The binder covered a largely helical surface of the TipAS antibiotic-recognition domain-containing protein from Clostridia, where leucine, valine, methionine and aromatic side chains lay among many charged ones.

The target sequence was: MGRILNMLYTGDLHPADCAMQDSAEYQAMCRESLKEVERFTEKLDAGMKAEFDCLMEHYLELTYLEKSETFCQGFRLGAGIMCEVFSENGREHA

The starting minibinder, 94 residues long, was: SEKVARLIAQLLENLKTKRELRAERRQAVADGDEKTAKIVEERIEEVRRVLGELSRMLVQEMDEDEIVNLIVAHPNYAGDLNVLFYIALREKRQ

A model of the two together, with the target as the first chain:
Amino acid sequence: MGRILNMLYTGDLHPADCAMQDSAEYQAMCRESLKEVERFTEKLDAGMKAEFDCLMEHYLELTYLEKSETFCQGFRLGAGIMCEVFSENGREHA
Amino acid sequence: SEKVARLIAQLLENLKTKRELRAERRQAVADGDEKTAKIVEERIEEVRRVLGELSRMLVQEMDEDEIVNLIVAHPNYAGDLNVLFYIALREKRQ
């Protein structure tokens, strides 16, 4: 049983939670993002802070939908590529 | 902390619930069911309030490094966590 199939069988396959924990670059970007947004919103009055937070929530919903769909499309593309590869190999050896 | 671990688990569970509710709202809107969409929107707002309370409690117990580590450990919710924590950190400093 291959590594991916074994992970699926054991329930250890979690595509939505790809391992980013060891990326020093990603950690630095996360830290910088928290600080940059805080610095920007400090310049806003209370009404604009609330409006900004609402805008950020709408954008996050959009990016979540995009991320989910992009994963699905990438998976379908990868499967399609493999199907084409195997079809050519089969024709070549037939 | 055991307290922090429990709060993190509640935060993540409520984030999952919010995504489920947003999907229900999108379906209700697509179906033209404005009554259901309004009911679901009210439930989303309640979850948003709970998420705010949990994040405010967590920033009293966690330093910046711990917050970043939580975000990078949960890429599926990284954007949501970023927004929750920048708001909570901003409020803590006031």

Nothing was measured in a laboratory: both the structures and the outcomes were computed predictions. Each design was made from, and compared with, the best one so far, called the baseline.

## Design 1: Val72→Ala + Val83→Ile

In binder helix 3, Val72 rested against the target's Gln21, Tyr26 and Gln27; in helix 4, Val83 met target Met56 and Leu60. The pair was predicted to be tolerated, leaving the baseline unchanged. Both new residues kept those partners, probably explaining the even result, and Ala72 added backbone hydrogen bonds to target Met20 and Gln21.

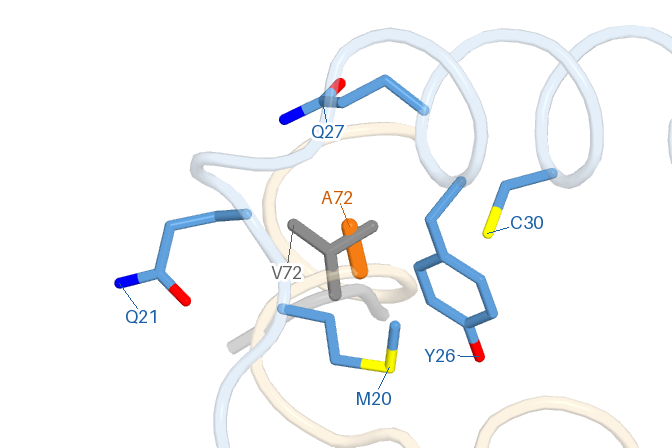
Val72→Ala is shown with the old side chain gray, the new one orange, and target Met20, Gln21, Tyr26, Gln27 and Cys30 blue. Each close-up shows one of several predicted models, with close polar atoms joined by dashes; the text goes by what most predictions agree on, which may be fewer bonds.

## Design 2: Asn82→Ile

Asn82, in binder helix 4, lay against the target's Leu34. The replacement was predicted to be advantageous and entered the baseline. Isoleucine touched the same leucine, and a nonpolar side chain presumably suited that greasy neighbour better than an amide had.

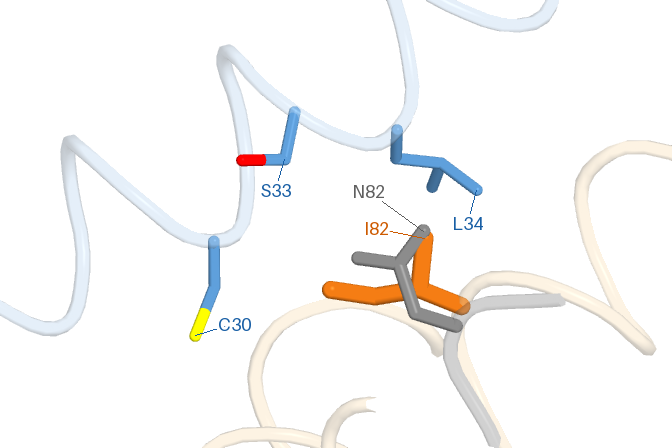
Asn82→Ile is shown beside target Cys30, Ser33 and Leu34.

## Design 3: Asn76→His + Ile87→Arg

The binder's loop residue Asn76 touched target Ala16, while Ile87 in helix 4 touched target Asp53. Together, these replacements were predicted to be damaging and were dropped. Histidine additionally reached target Asp17 and Tyr64, and arginine formed a salt bridge with Asp53, although binder Tyr86 lost some packing. The contacts did not settle which replacement was responsible.

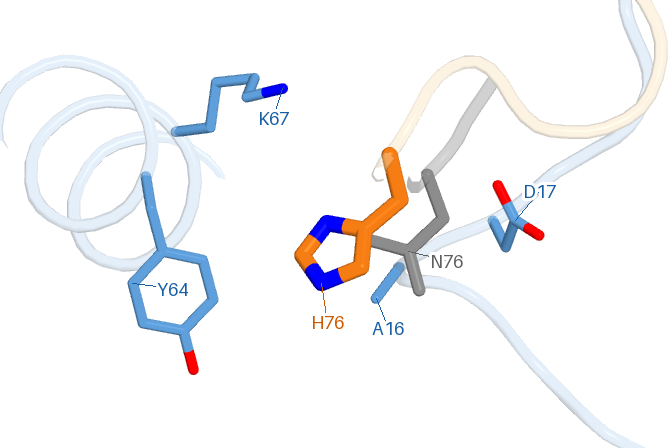
Asn76→His is shown with target Ala16, Asp17, Tyr64 and Lys67.

## Design 4: Arg93→Phe

At the end of binder helix 4, Arg93 formed salt bridges with the target's Glu38 and Glu42. Phenylalanine was predicted to be damaging, so arginine stayed. The ring found no stable partner, and losing a positive charge beside two acids was the likely cost.

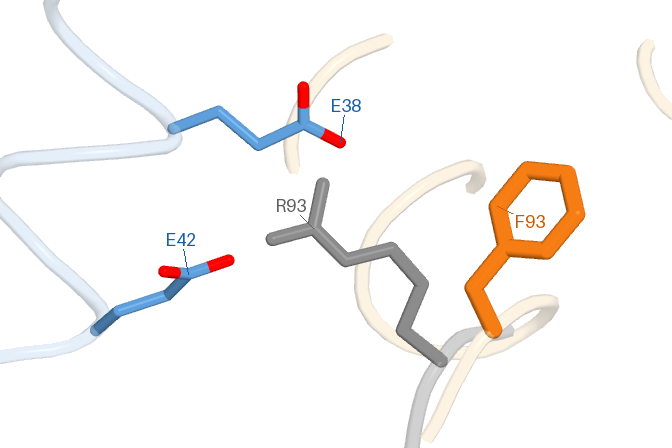
Arg93→Phe is shown near target Glu38 and Glu42.

## Design 5: Ile87→Lys

The binder's Ile87, lying against target Asp53, was now replaced alone. Lysine was predicted to be tolerated but was not kept. It formed a salt bridge with Asp53, much as arginine had. That cast some suspicion on the histidine in design 3, though lysine and arginine are not interchangeable.

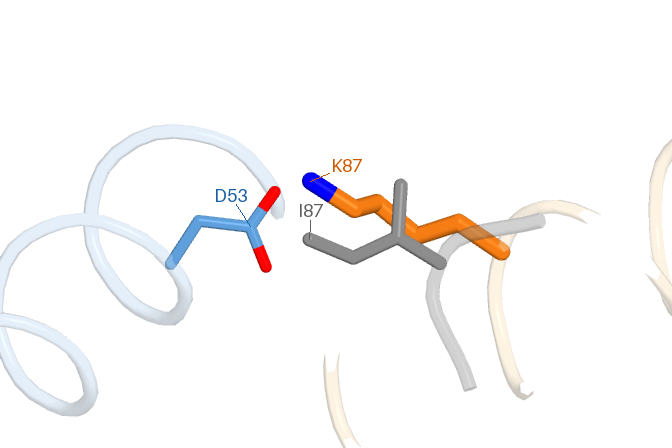
Ile87→Lys is shown beside target Asp53.

## Design 6: Arg22→Gln + Tyr86→Gly

Arg22, in binder helix 1, paired with target Glu57 and touched Glu61. Tyr86, in helix 4, contacted the target's Val37, Glu38, Thr41, Phe52, Asp53 and Met56, hydrogen-bonding to Asp53. The combination was predicted to be advantageous and became the baseline.

Glutamine kept only the Glu61 contact, and glycine scarcely reached the target. However, binder Ile82 now met target Cys30 and Ser33, and binder Ile87 met target Phe52. Removing the bulky ring may have let helix 4 settle differently, but neither replacement was tested alone.

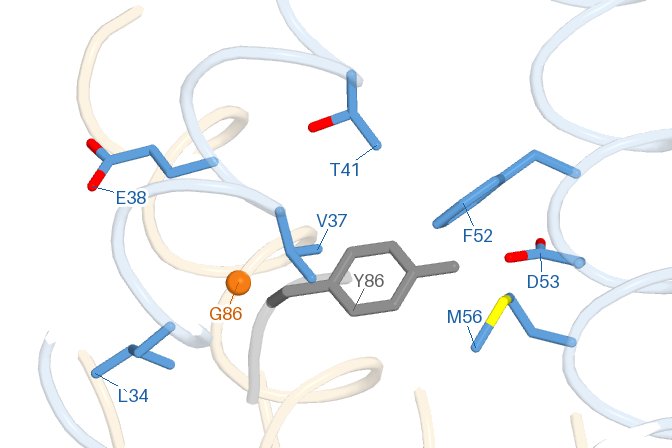
Tyr86→Gly is shown among target Leu34, Val37, Glu38, Thr41, Phe52, Asp53 and Met56.

## Design 7: Arg19→Met + Glu64→Gln

Arg19, in binder helix 1, leaned on target Tyr64, and Glu64, in helix 3, formed salt bridges with target Arg31 and Lys35. Predicted to be tolerated, the pair did not displace the baseline. Methionine preserved the tyrosine contact, while glutamine only grazed its partners, suggesting that those salt bridges contributed little.

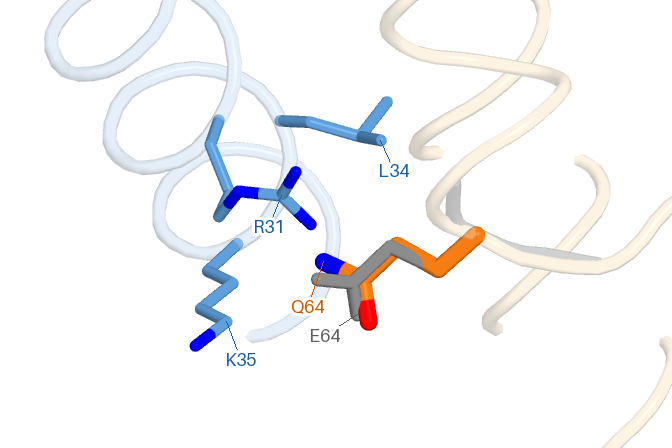
Glu64→Gln is shown with target Arg31, Leu34 and Lys35.

## Design 8: Lys18→Arg + Arg90→Ala

Lys18, in binder helix 1, hardly reached target Glu57. Arg90, in helix 4, lay against target Glu38, Thr41 and Glu42, hydrogen-bonding to the Glu42 backbone. This design was predicted to be advantageous, and both replacements were carried forward.

Arg18 pressed against Glu57 and formed a salt bridge. Ala90 kept the old neighbours, while binder Gln94 took up a hydrogen bond to the Glu42 backbone. Better charge pairing, an easier fit for helix 4, or both could have helped.

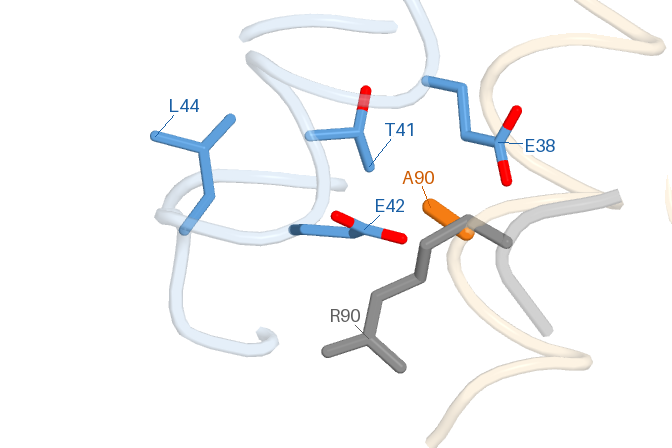
Arg90→Ala is shown beside target Glu38, Thr41, Glu42 and Leu44.

## Design 9: Ile87→Thr

By now the binder's Ile87 touched target Thr41, Phe52 and Asp53. Threonine was predicted to be tolerated, and the baseline stood. The smaller side chain merely brushed this patch, so close packing there appeared dispensable.

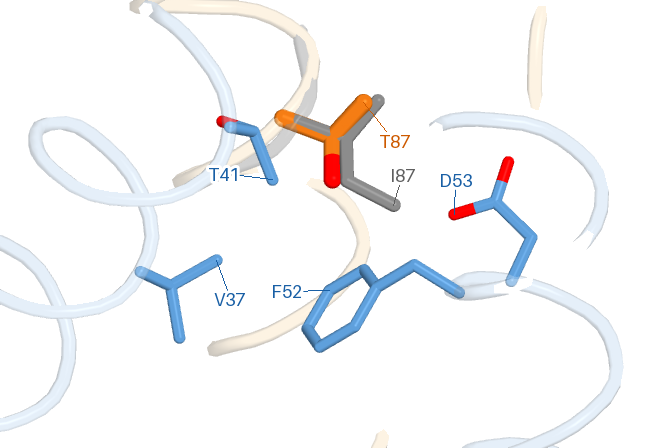
Ile87→Thr is shown with target Val37, Thr41, Phe52 and Asp53.

## Design 10: Leu89→Asp

Leu89, in binder helix 4, rested on the target's Leu34 and Glu38. The replacement was predicted to be tolerated, though it was not adopted. Aspartate lost the leucine contact and put a negative charge near Glu38; the contacts did not explain why this went unpenalized.

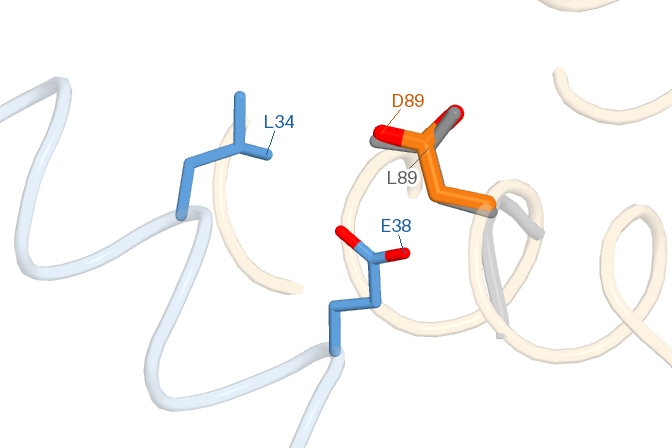
Leu89→Asp is shown near target Leu34 and Glu38.

## Design 11: Asp65→Ile

Asp65, in binder helix 3, formed a salt bridge with target Arg31. Isoleucine was predicted to be tolerated, with no change of baseline. It made no lasting contact, and binder Glu64 also lost its bridge to Arg31, again suggesting that these charge pairs mattered little.

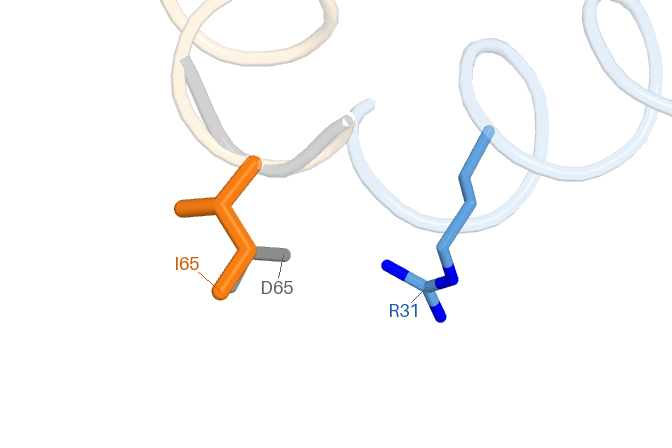
Asp65→Ile is shown beside target Arg31.

## Design 12: Val68→Gly

One turn along helix 3, the binder's Val68 touched target Arg31. Removing its side chain was predicted to be tolerated, and the baseline held. Glycine made only glancing contact and binder Glu64 lost its salt bridges, perhaps offset by a new hydrogen bond from binder Asn69 to Arg31.

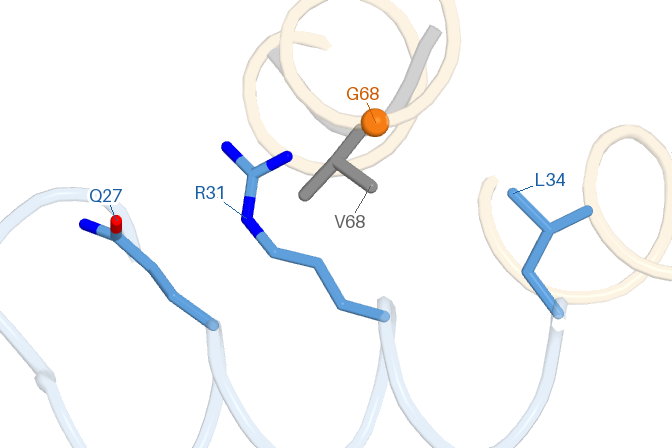
Val68→Gly is shown with target Gln27, Arg31 and Leu34.

## Design 13: Val68→Met

The same binder valine, against target Arg31, next gave way to a longer side chain. This too was predicted to be tolerated and was not retained. Methionine reached target Cys30 as well as Arg31, but binder Val72 lost target Tyr26 and Cys30, possibly an even trade.

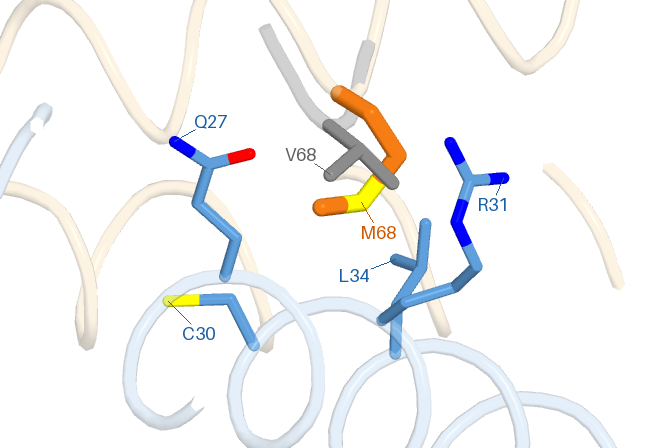
Val68→Met is shown among target Gln27, Cys30, Arg31 and Leu34.

## Design 14: Glu64→Phe + Val72→Phe

The binder's Glu64 paired with target Arg31 and Lys35, and its Val72 touched target Gln21, Tyr26, Gln27 and Cys30. Two rings were predicted to be tolerated, without advancing the baseline. Phe64 lay against target Leu34 and Lys35, and Phe72 kept all the valine's partners except Gln21. This face of helix 3 seemed to accommodate varied shapes.

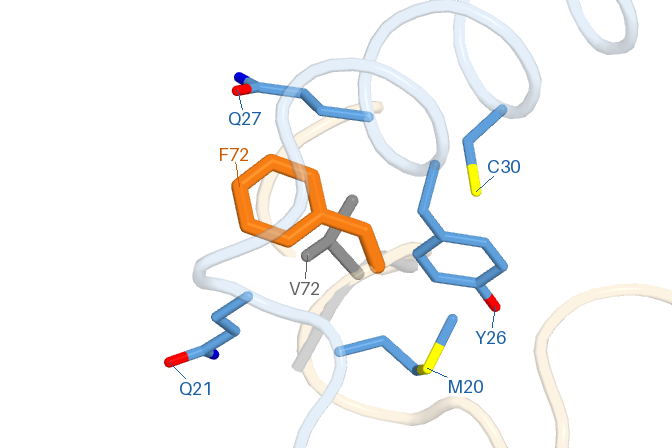
Val72→Phe is shown with target Met20, Gln21, Tyr26, Gln27 and Cys30.

## Design 15: Arg18→Lys + Val83→Leu

Binder Arg18 touched and paired with target Glu57, while binder Val83 met target Met56. The design was predicted to be tolerated, and the baseline remained. Lysine kept the salt bridge, and leucine added target Phe52 and Leu60. Either positive residue apparently served at position 18, although the leucine could have masked a loss.

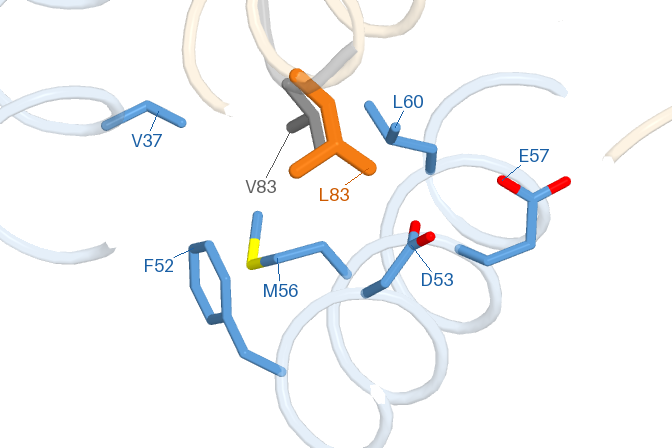
Val83→Leu is shown among target Val37, Phe52, Asp53, Met56, Glu57 and Leu60.

## Design 16: Val68→Ser + Gln94→His

Binder Val68 rested on target Arg31, and the binder's terminal Gln94 hydrogen-bonded to the backbone of target Glu42. These replacements were predicted to be tolerated and were not carried forward. Serine still touched Arg31, whereas histidine had no consistent partner, so the terminal hydrogen bond looked optional.

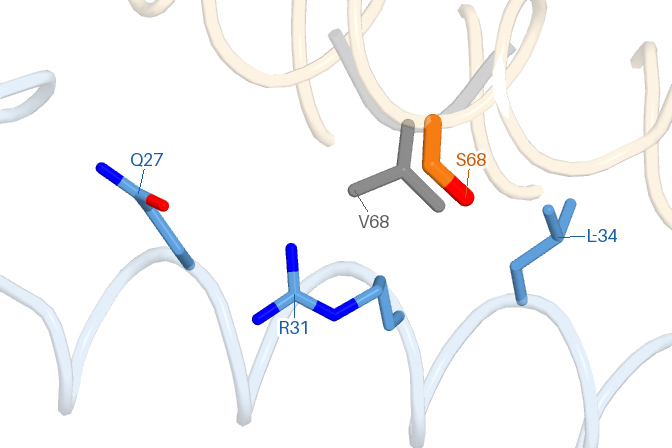
Val68→Ser is shown beside target Gln27, Arg31 and Leu34.

## The interface as a whole

The overall best was design 8, carrying Lys18→Arg + Arg22→Gln + Asn82→Ile + Tyr86→Gly + Arg90→Ala. It ranked far above the start in the predictions, and its interface was modelled with confidence.

Its sequence was: SEKVARLIAQLLENLKTRRELQAERRQAVADGDEKTAKIVEERIEEVRRVLGELSRMLVQEMDEDEIVNLIVAHPNYAGDLIVLFGIALAEKRQ

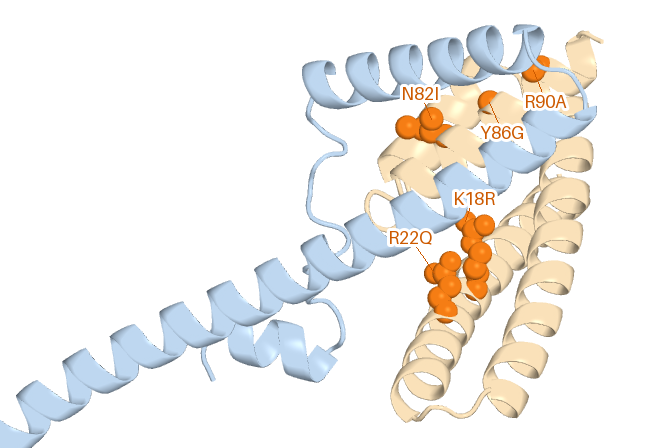
The whole final complex is shown with the target pale blue, the binder pale orange, and side chains that differ from the start as orange spheres.

The predictions favored positive binder side chains opposite the target's acids: Arg18 and Arg48 at Glu57, Arg25 and Arg26 at Glu61, and Arg93 at Glu38. Along binder helix 4, they favored nonpolar isoleucine at position 82, near target Cys30, Ser33 and Leu34, and accepted several aliphatic residues at 83, against target Met56. Small residues at 86 and 90 were favored too, each in company with a helix 1 replacement.

Binder positions 64, 65, 68, 72, 87 and 89 accepted varied chemistry without predicted gain, and extra contacts alone did not ensure an improvement. The changes to avoid, according to the predictions, were combining His76 with Arg87 in the binder and trading its positive Arg93 for an aromatic ring beside the target's glutamates.